User: The target is a bacterial RNA polymerase sigma subunit.

Target sequence: MWKPEKILFDESDDEGLSYVYFDLGDFRYFTLTFNPDEDDEIYLEFNEQTFSIESNNVAYTLNNRILSFDFGADIQEALKIEKHIDIDIVSHIDINSFGKTLANIFSNAGKP

Starting nanobody, numbered sequentially: EVQLVESGGGLVQAGGSLRLSCAASGFTFSKRWMGWYRQAPGKQRVVVASILSTGFTIYPDSVKGRFTISRDNAKNTVYLQMNSLKPEDTAVYYCAKTDGHSGSRIKHWGQGTQVTVSS

Computed backbone of the complex, before any changes:
Amino acid sequence: MWKPEKILFDESDDEGLSYVYFDLGDFRYFTLTFNPDEDDEIYLEFNEQTFSIESNNVAYTLNNRILSFDFGADIQEALKIEKHIDIDIVSHIDINSFGKTLANIFSNAGKP
Amino acid sequence: EVQLVESGGGLVQAGGSLRLSCAASGFTFSKRWMGWYRQAPGKQRVVVASILSTGFTIYPDSVKGRFTISRDNAKNTVYLQMNSLKPEDTAVYYCAKTDGHSGSRIKHWGQGTQVTVSS
């Protein structure tokens, strides 16, 4: 279970970019971004500049205050990340806006 | 048209300081994730600081405590304050609007500004 020190997100910026950024402490982070006007696939980056990939082989669930990801093999290899991640989002996050941001990021990857 | 004009580079002795500026135009600056990047000869371009639209700042371990990114939305300008400079900080420095922290997807680069740190 990851417990981010901070979660930053934007449903859509002025150029159409949706993003979520997890600050994991100790210079670690995880970020997902997507712009439906420019991108075909989700951009994911984990901890290091070279640990990044564009891929839709990921699914998520948001249950109460736990966000879960399941990553395909391509993402696991590129990011050096586990297949399944649970994230505690218990900090004061507007769950409706956060959920909408995730839905925007995954809009081309299919339903969660 | 996106334009990014870096300035403030130069020659400085180790232990010194420089402040870089980036004048930006052609987009809504106040809503953009901005970053500073550098490229040393023969190396890939790497992130040295980024700042979200909210003002939150992100630094790699190599520059933490020495470099500070800031923004002035009234002047459409992003800054990089570099203190305690080392010879390994020698590079061309670029600013950019970014779609992620590392900048691997950035398509718009300025000319950059050379920073040279002598021992």
């Amino acid at each position: 279970m990851w417990k981010p020190e901070k979660i930053l997100f934007d449903e859509s910026d002025d150029e159409g970019l949706s993003y979520v950024y997890f600050d994991l402490g100790d210079f670690r982070y995880f970020t997902l971004t997507f712009n439906p006007d420019e991108d075909d696939e989700i951009y994911l980056e984990f901890n290091e500049q070279t640990f990044s990939i564009e891929s839709n082989n990921v699914a998520y669930t948001l249950n109460n205050r736990i966000l879960s990801f399941d990553f395909g093999a391509d993402i696991q290899e590129a990011l050096k990340i586990e297949k399944h991640i649970d994230i505690d989002i218990v900090s004061h996050i507007d769950i409706n806006s956060f959920g909408k941001t995730l839905a925007n990021i995954f809009s081309n990857a299919g339903k969660p | 048209e996106v334009q990014l004009v870096e300035s403030g580079g130069g020659l400085v002795q180790a232990g010194g300081s420089l402040r870089l500026s980036c004048a930006a135009s052609g987009f809504t600056f106040s809503k953009r994730w901005m970053g500073w990047y550098r490229q040393a000869p023969g190396k890939q371009r790497v992130v040295v600081a980024s700042i979200l639209s909210t003002g939150f700042t992100i630094y790699p371990d190599s520059v933490k405590g020495r470099f500070t990114i800031s923004r002035d939305n009234a002047k459409n300008t992003v800054y990089l304050q570099m203190n305690s400079l080392k010879p390994e900080d020698t590079a061309v420095y670029y600013c950019a609007k970014t779609d992620g922290h590392s900048g691997s997807r950035i398509k718009h680069w300025g000319q950059g500004t050379q920073v040279t740190v002598s021992s």

Expert: Every structure here is computed, and each effect on binding comes from a calculation rather than an experiment.

User: What does R105Y do in the binder's CDR3?

Expert: It makes a poorer predicted binder. Arg105 forms salt bridges with the target's Asp39 and Glu54 and lies against Tyr43. With tyrosine, the model finds no reliable placement for the nanobody, which suggests that this acidic patch needs a positive partner.

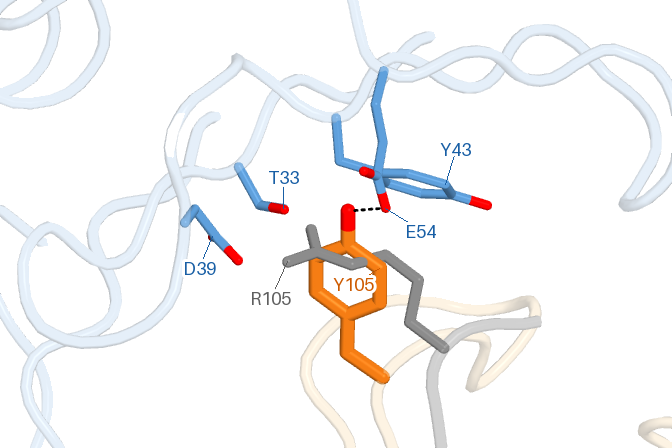
R105Y beside target Asp39, Tyr43 and Glu54, with the old side chain gray, the new one orange and target residues blue. Dashes in these pictures mark polar contacts in a single prediction; only those that persist from model to model count as bonds in the text.

User: And S102E, in the same loop?

Expert: This candidate ranks lower than the reference, meaning the best design so far. Ser102 hydrogen-bonds to the target's Tyr43 and Glu45 and touches Gln49. The glutamate version cannot be placed confidently, perhaps because it brings bulk and negative charge next to Glu45.

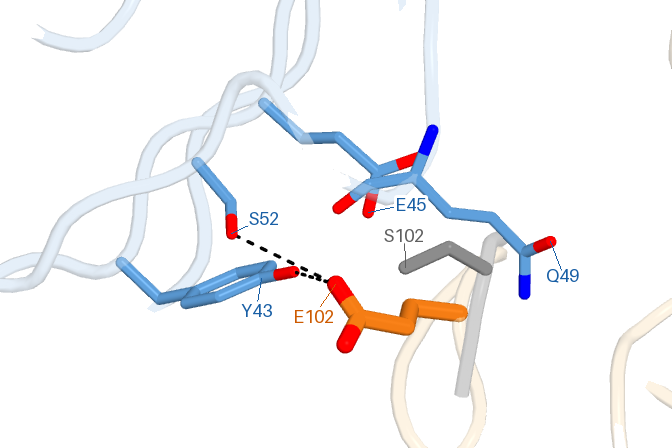
S102E with target Tyr43, Glu45, Gln49 and Ser52.

User: What about S102Q?

Expert: That is also a predicted loss, again with an uncertain binding geometry. Glutamine is neutral, so charge alone cannot explain both results. Serine's small size probably suits the space beside the target's Tyr43 and Glu45.

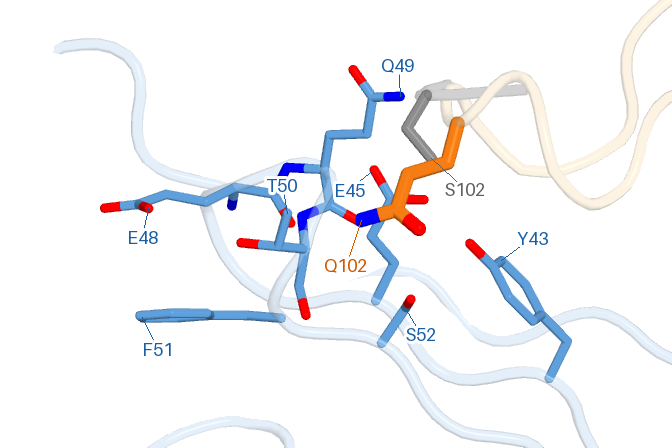
S102Q laid onto the reference pose, near target Tyr43, Glu45 and Gln49.

User: How does S104I fare, further along CDR3?

Expert: It ranks about the same. Serine's hydrogen bond to the target's Tyr43 gives way to isoleucine packing against that residue, apparently an even trade. The reference keeps Ser104.

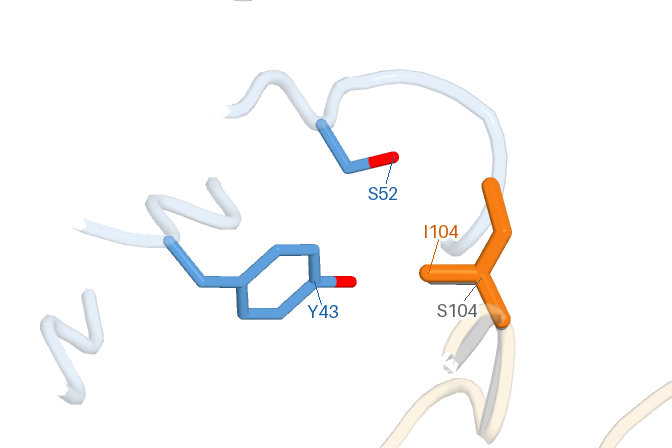
S104I with target Tyr43 and Ser52.

User: What happens with R105F?

Expert: The nanobody is less likely to bind, by the model. Phenylalanine cannot replace arginine's salt bridges to the target's Asp39 and Glu54, and no dependable pose emerges. As with tyrosine, a ring seems not to compensate for leaving those acids unpaired.

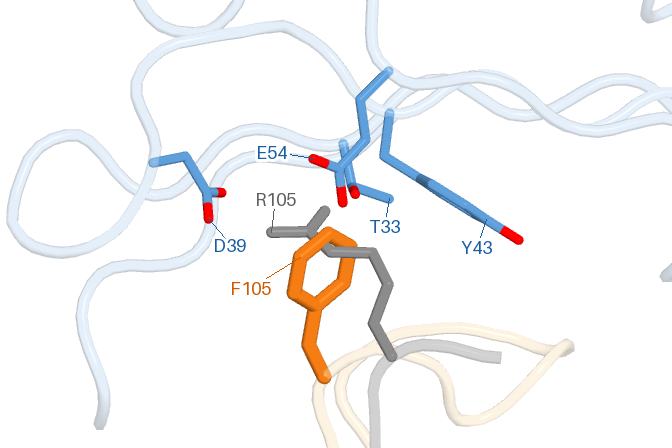
R105F with target Asp39, Tyr43 and Glu54.

User: What does K31R do in CDR1?

Expert: The ranking is essentially unchanged, so the swap is not kept. Lys31 rests against the target's Asp14, whereas arginine forms a salt bridge with Asp10, hydrogen-bonds to the Ser12 backbone and touches Asp13. The contacts do not explain why this brings no advantage.

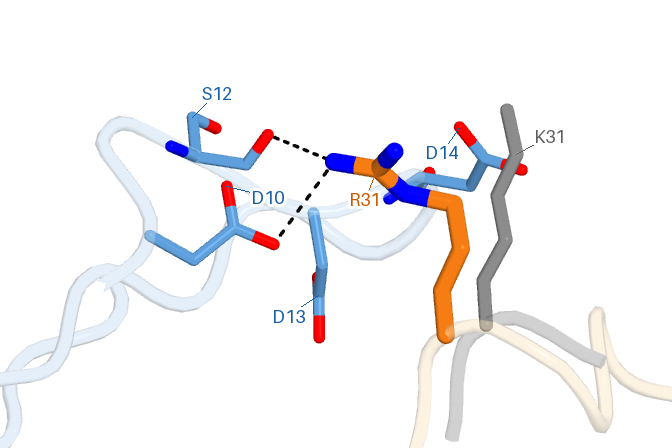
K31R with target Asp10, Ser12, Asp13 and Asp14.

User: And H101M, in CDR3?

Expert: It ranks level with the reference, which stays as it is. Like histidine, methionine lies against the target's Tyr29, and it adds packing and a backbone hydrogen bond to Glu45. Elsewhere, binder Lys107 meets target Glu38 while binder Phe56 leaves target Lys6, so the changes may cancel.

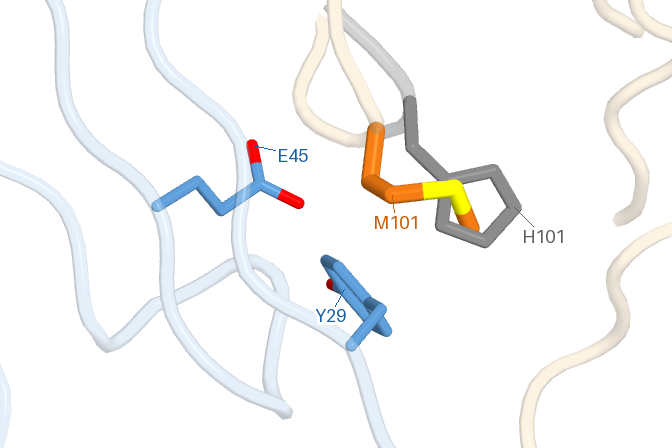
H101M with target Tyr29 and Glu45.

User: How about R32H, in CDR1?

Expert: This candidate ranks worse. Arg32 pairs with Asp13 and Glu15 in an acidic target loop. Histidine is shorter and mostly uncharged, so it probably cannot sustain those salt bridges, and the model does not settle on a trustworthy complex.

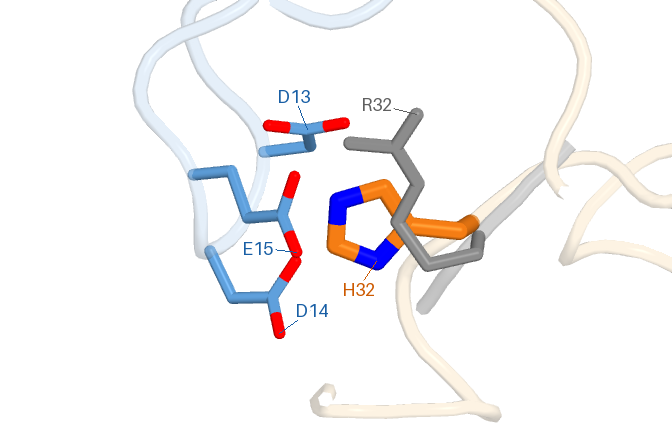
R32H laid onto the reference pose, near target Asp13, Asp14 and Glu15.

User: What does Y59W do in CDR2?

Expert: It makes no appreciable difference to the ranking. Tyr59 only grazes the target's Phe27, and the larger tryptophan packs against it. That extra contact seems to be worth little, and Tyr59 stays.

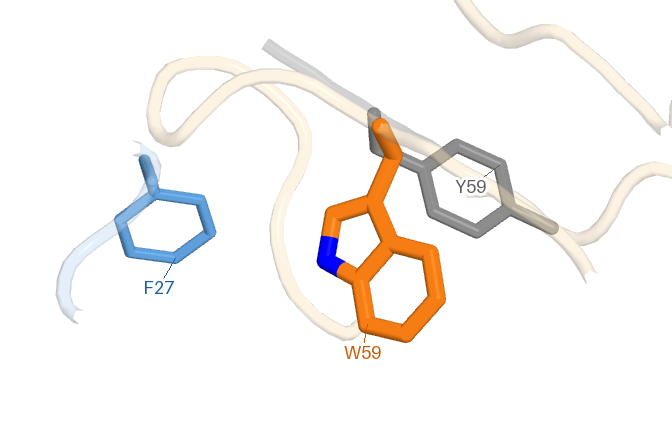
Y59W with target Phe27.

User: And K31D, in CDR1?

Expert: The result is a predicted loss. Lys31 sits against the target's Asp14, and the aspartate variant has no convincing pose. Since arginine is tolerated here, repulsion from the acidic loop is a plausible cause.

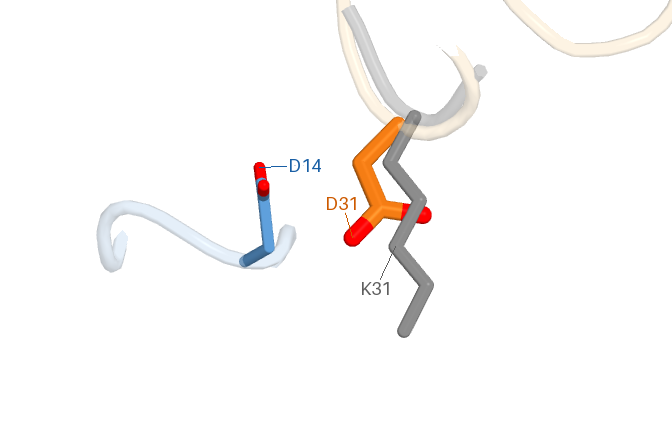
K31D laid onto the reference pose, near target Asp14.

User: What about H101L, in CDR3?

Expert: It is a far better predicted binder and becomes the reference. Leucine keeps the contact with the target's Tyr29 and adds a backbone hydrogen bond to Glu45. Binder Lys31 now touches target Gly16, binder Arg32 forms a salt bridge with target Glu38, and binder Trp33 trades target Tyr21 for Leu17. Binder Ser102 loses its hydrogen bond to target Tyr43.

Methionine makes the same backbone bond without ranking higher, so that bond is unlikely to be the whole reason. Leucine's compact, branched shape may fit Tyr29 better and let the wider interface resettle.

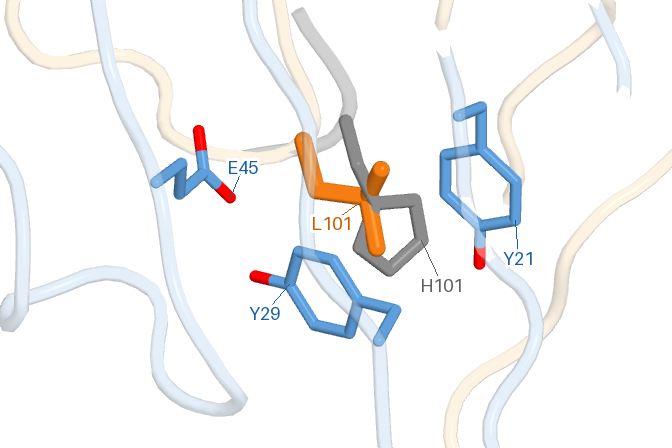
H101L with target Tyr21, Tyr29 and Glu45.

User: With Leu101 in place, what does D99K do in CDR3?

Expert: It ranks higher and is carried forward. Asp99 sits close to the target's Glu38 and Asp39, acid against acid. Lysine keeps the contact with target Leu17 and the backbone hydrogen bond to Thr33, while adding salt bridges to Asp39 and Glu54 and packing against Tyr43. Turning repulsion into attraction probably explains the gain.

Binder Ser53 also gains a hydrogen bond to target Asp10, binder Lys64 leaves target Phe27, and binder Arg105 gives up its salt bridge to Asp39.

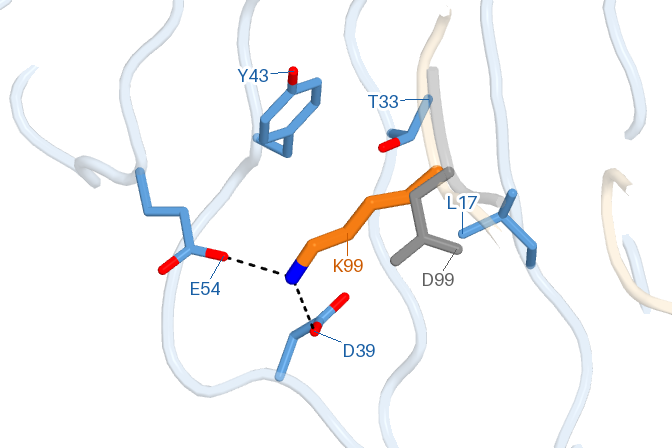
D99K with target Leu17, Thr33, Asp39, Tyr43 and Glu54.

User: How does K97N fare, at the base of CDR3?

Expert: It ranks far lower. Lys97 forms a salt bridge with the target's Glu38, while the shorter, neutral asparagine only brushes Glu15. The nanobody shifts: its Arg32 moves from target Glu38 to Glu15, its Thr28 moves from target Glu15 to Asp14, and its Lys31 loses a backbone hydrogen bond with target Leu17. Lys97 thus appears to help hold CDR1 in position.

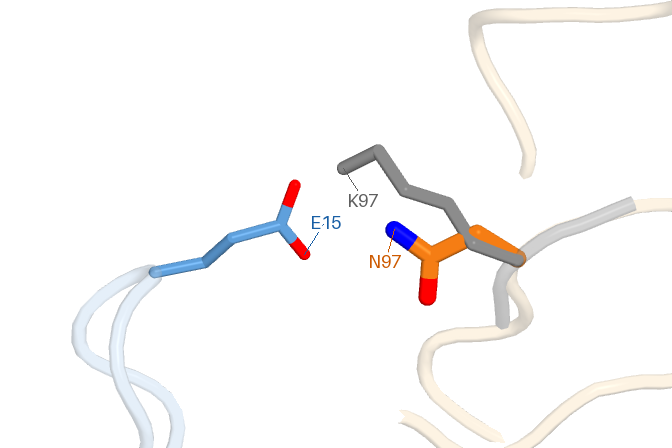
K97N near target Glu15, with the reference binder laid onto the new pose.

User: And G100S, in the same loop?

Expert: That swap brings a large predicted loss. Gly100 makes only glancing contact with the target's Tyr43 and Glu45, yet serine leaves the complex poorly defined. There may be no room for a side chain, or the loop may need a backbone shape that favors glycine.

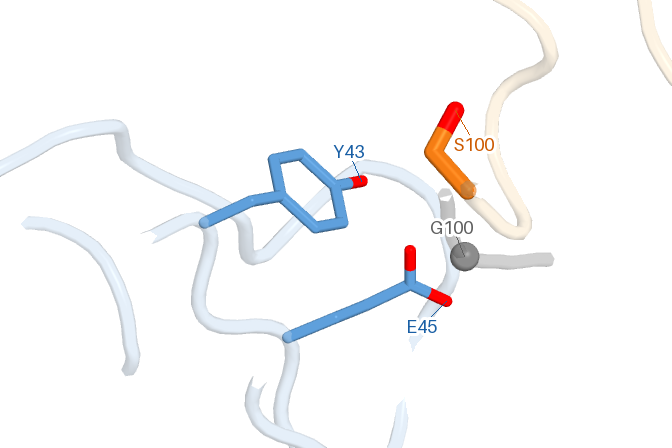
G100S with target Tyr43 and Glu45.

User: What does S102D do?

Expert: By the model, this candidate is less likely to bind. Aspartate keeps the backbone hydrogen bond to the target's Glu45 and the packing against Gln49, but exchanges serine's bond to the Gln49 backbone for one to Ser52. Binder Thr28 also loses its hydrogen bond to target Glu15. Together with the glutamate and glutamine results, this suggests a preference for a small, neutral residue.

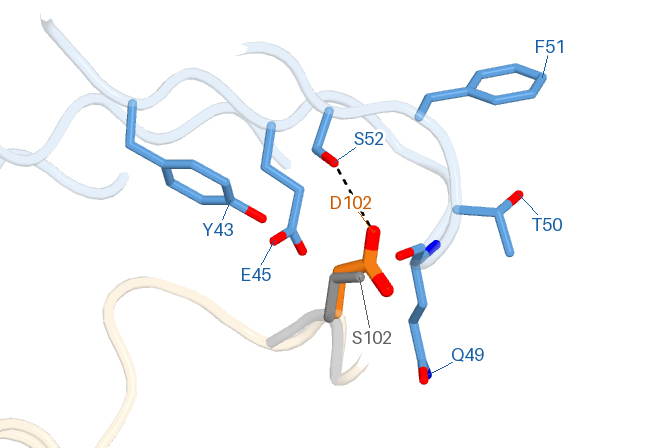
S102D with target Tyr43, Glu45, Gln49 and Ser52.

User: What about R105Y on the current reference?

Expert: Here it is a predicted gain, and the swap is kept. In this background Arg105 merely rests against the target's Tyr43. Tyrosine spreads across Tyr43, Ser52, Ile53 and Glu54, although binder Ser53 loses its hydrogen bond to target Asp10.

The same swap ranks lower in the starting design, where Arg105 pairs with Asp39 and Glu54. Lys99 now does that job, which probably frees position 105 for an aromatic ring.

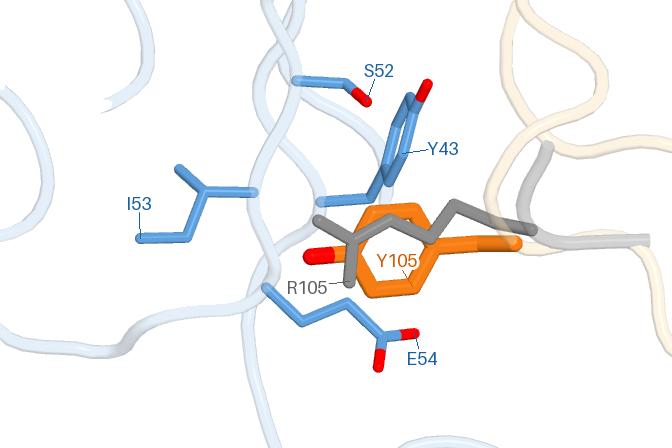
R105Y with target Tyr43, Ser52, Ile53 and Glu54.

User: Which design ranks best overall?

Expert: The one combining H101L, D99K and R105Y. It is a far better predicted binder than the start, with a confidently modelled interface.

Its sequence: EVQLVESGGGLVQAGGSLRLSCAASGFTFSKRWMGWYRQAPGKQRVVVASILSTGFTIYPDSVKGRFTISRDNAKNTVYLQMNSLKPEDTAVYYCAKTKGLSGSYIKHWGQGTQVTVSS

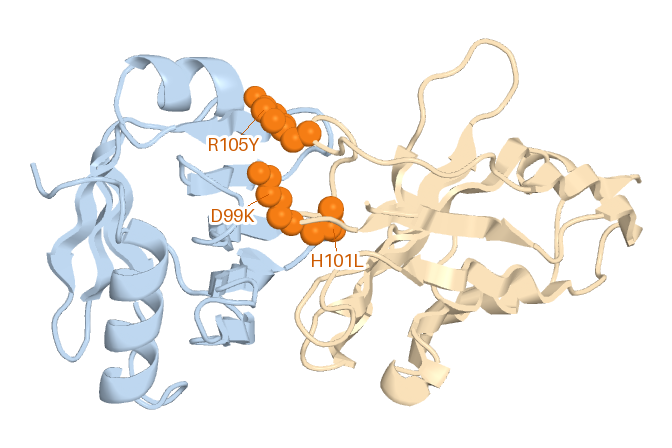
The whole final complex, with the target pale blue, the binder pale orange and the side chains from H101L, D99K and R105Y as orange spheres.

User: What does this target want from a binder?

Expert: The predictions favor positive charge facing its acids. On the binder, Lys31 pairs with target Asp13 and Glu15, Arg32 and Lys97 with target Glu38, and Lys99 with target Asp39 and Glu54.

They also favor hydrophobic packing on the target's strands: leucine at binder position 101 against Tyr29, and tyrosine at 105 against Tyr43, provided the nearby acids already have a partner. The binder's Trp33, Leu52, Phe56 and Ile58 cover target Leu8, Leu17, Tyr19 and Tyr21, though no swap tests them.

Within CDR3, the model prefers glycine at 100 and serine at 102. It disfavors acids at binder positions 31, 99 and 102, larger residues at 100 and 102, and losing the positive charge at 32 or 97.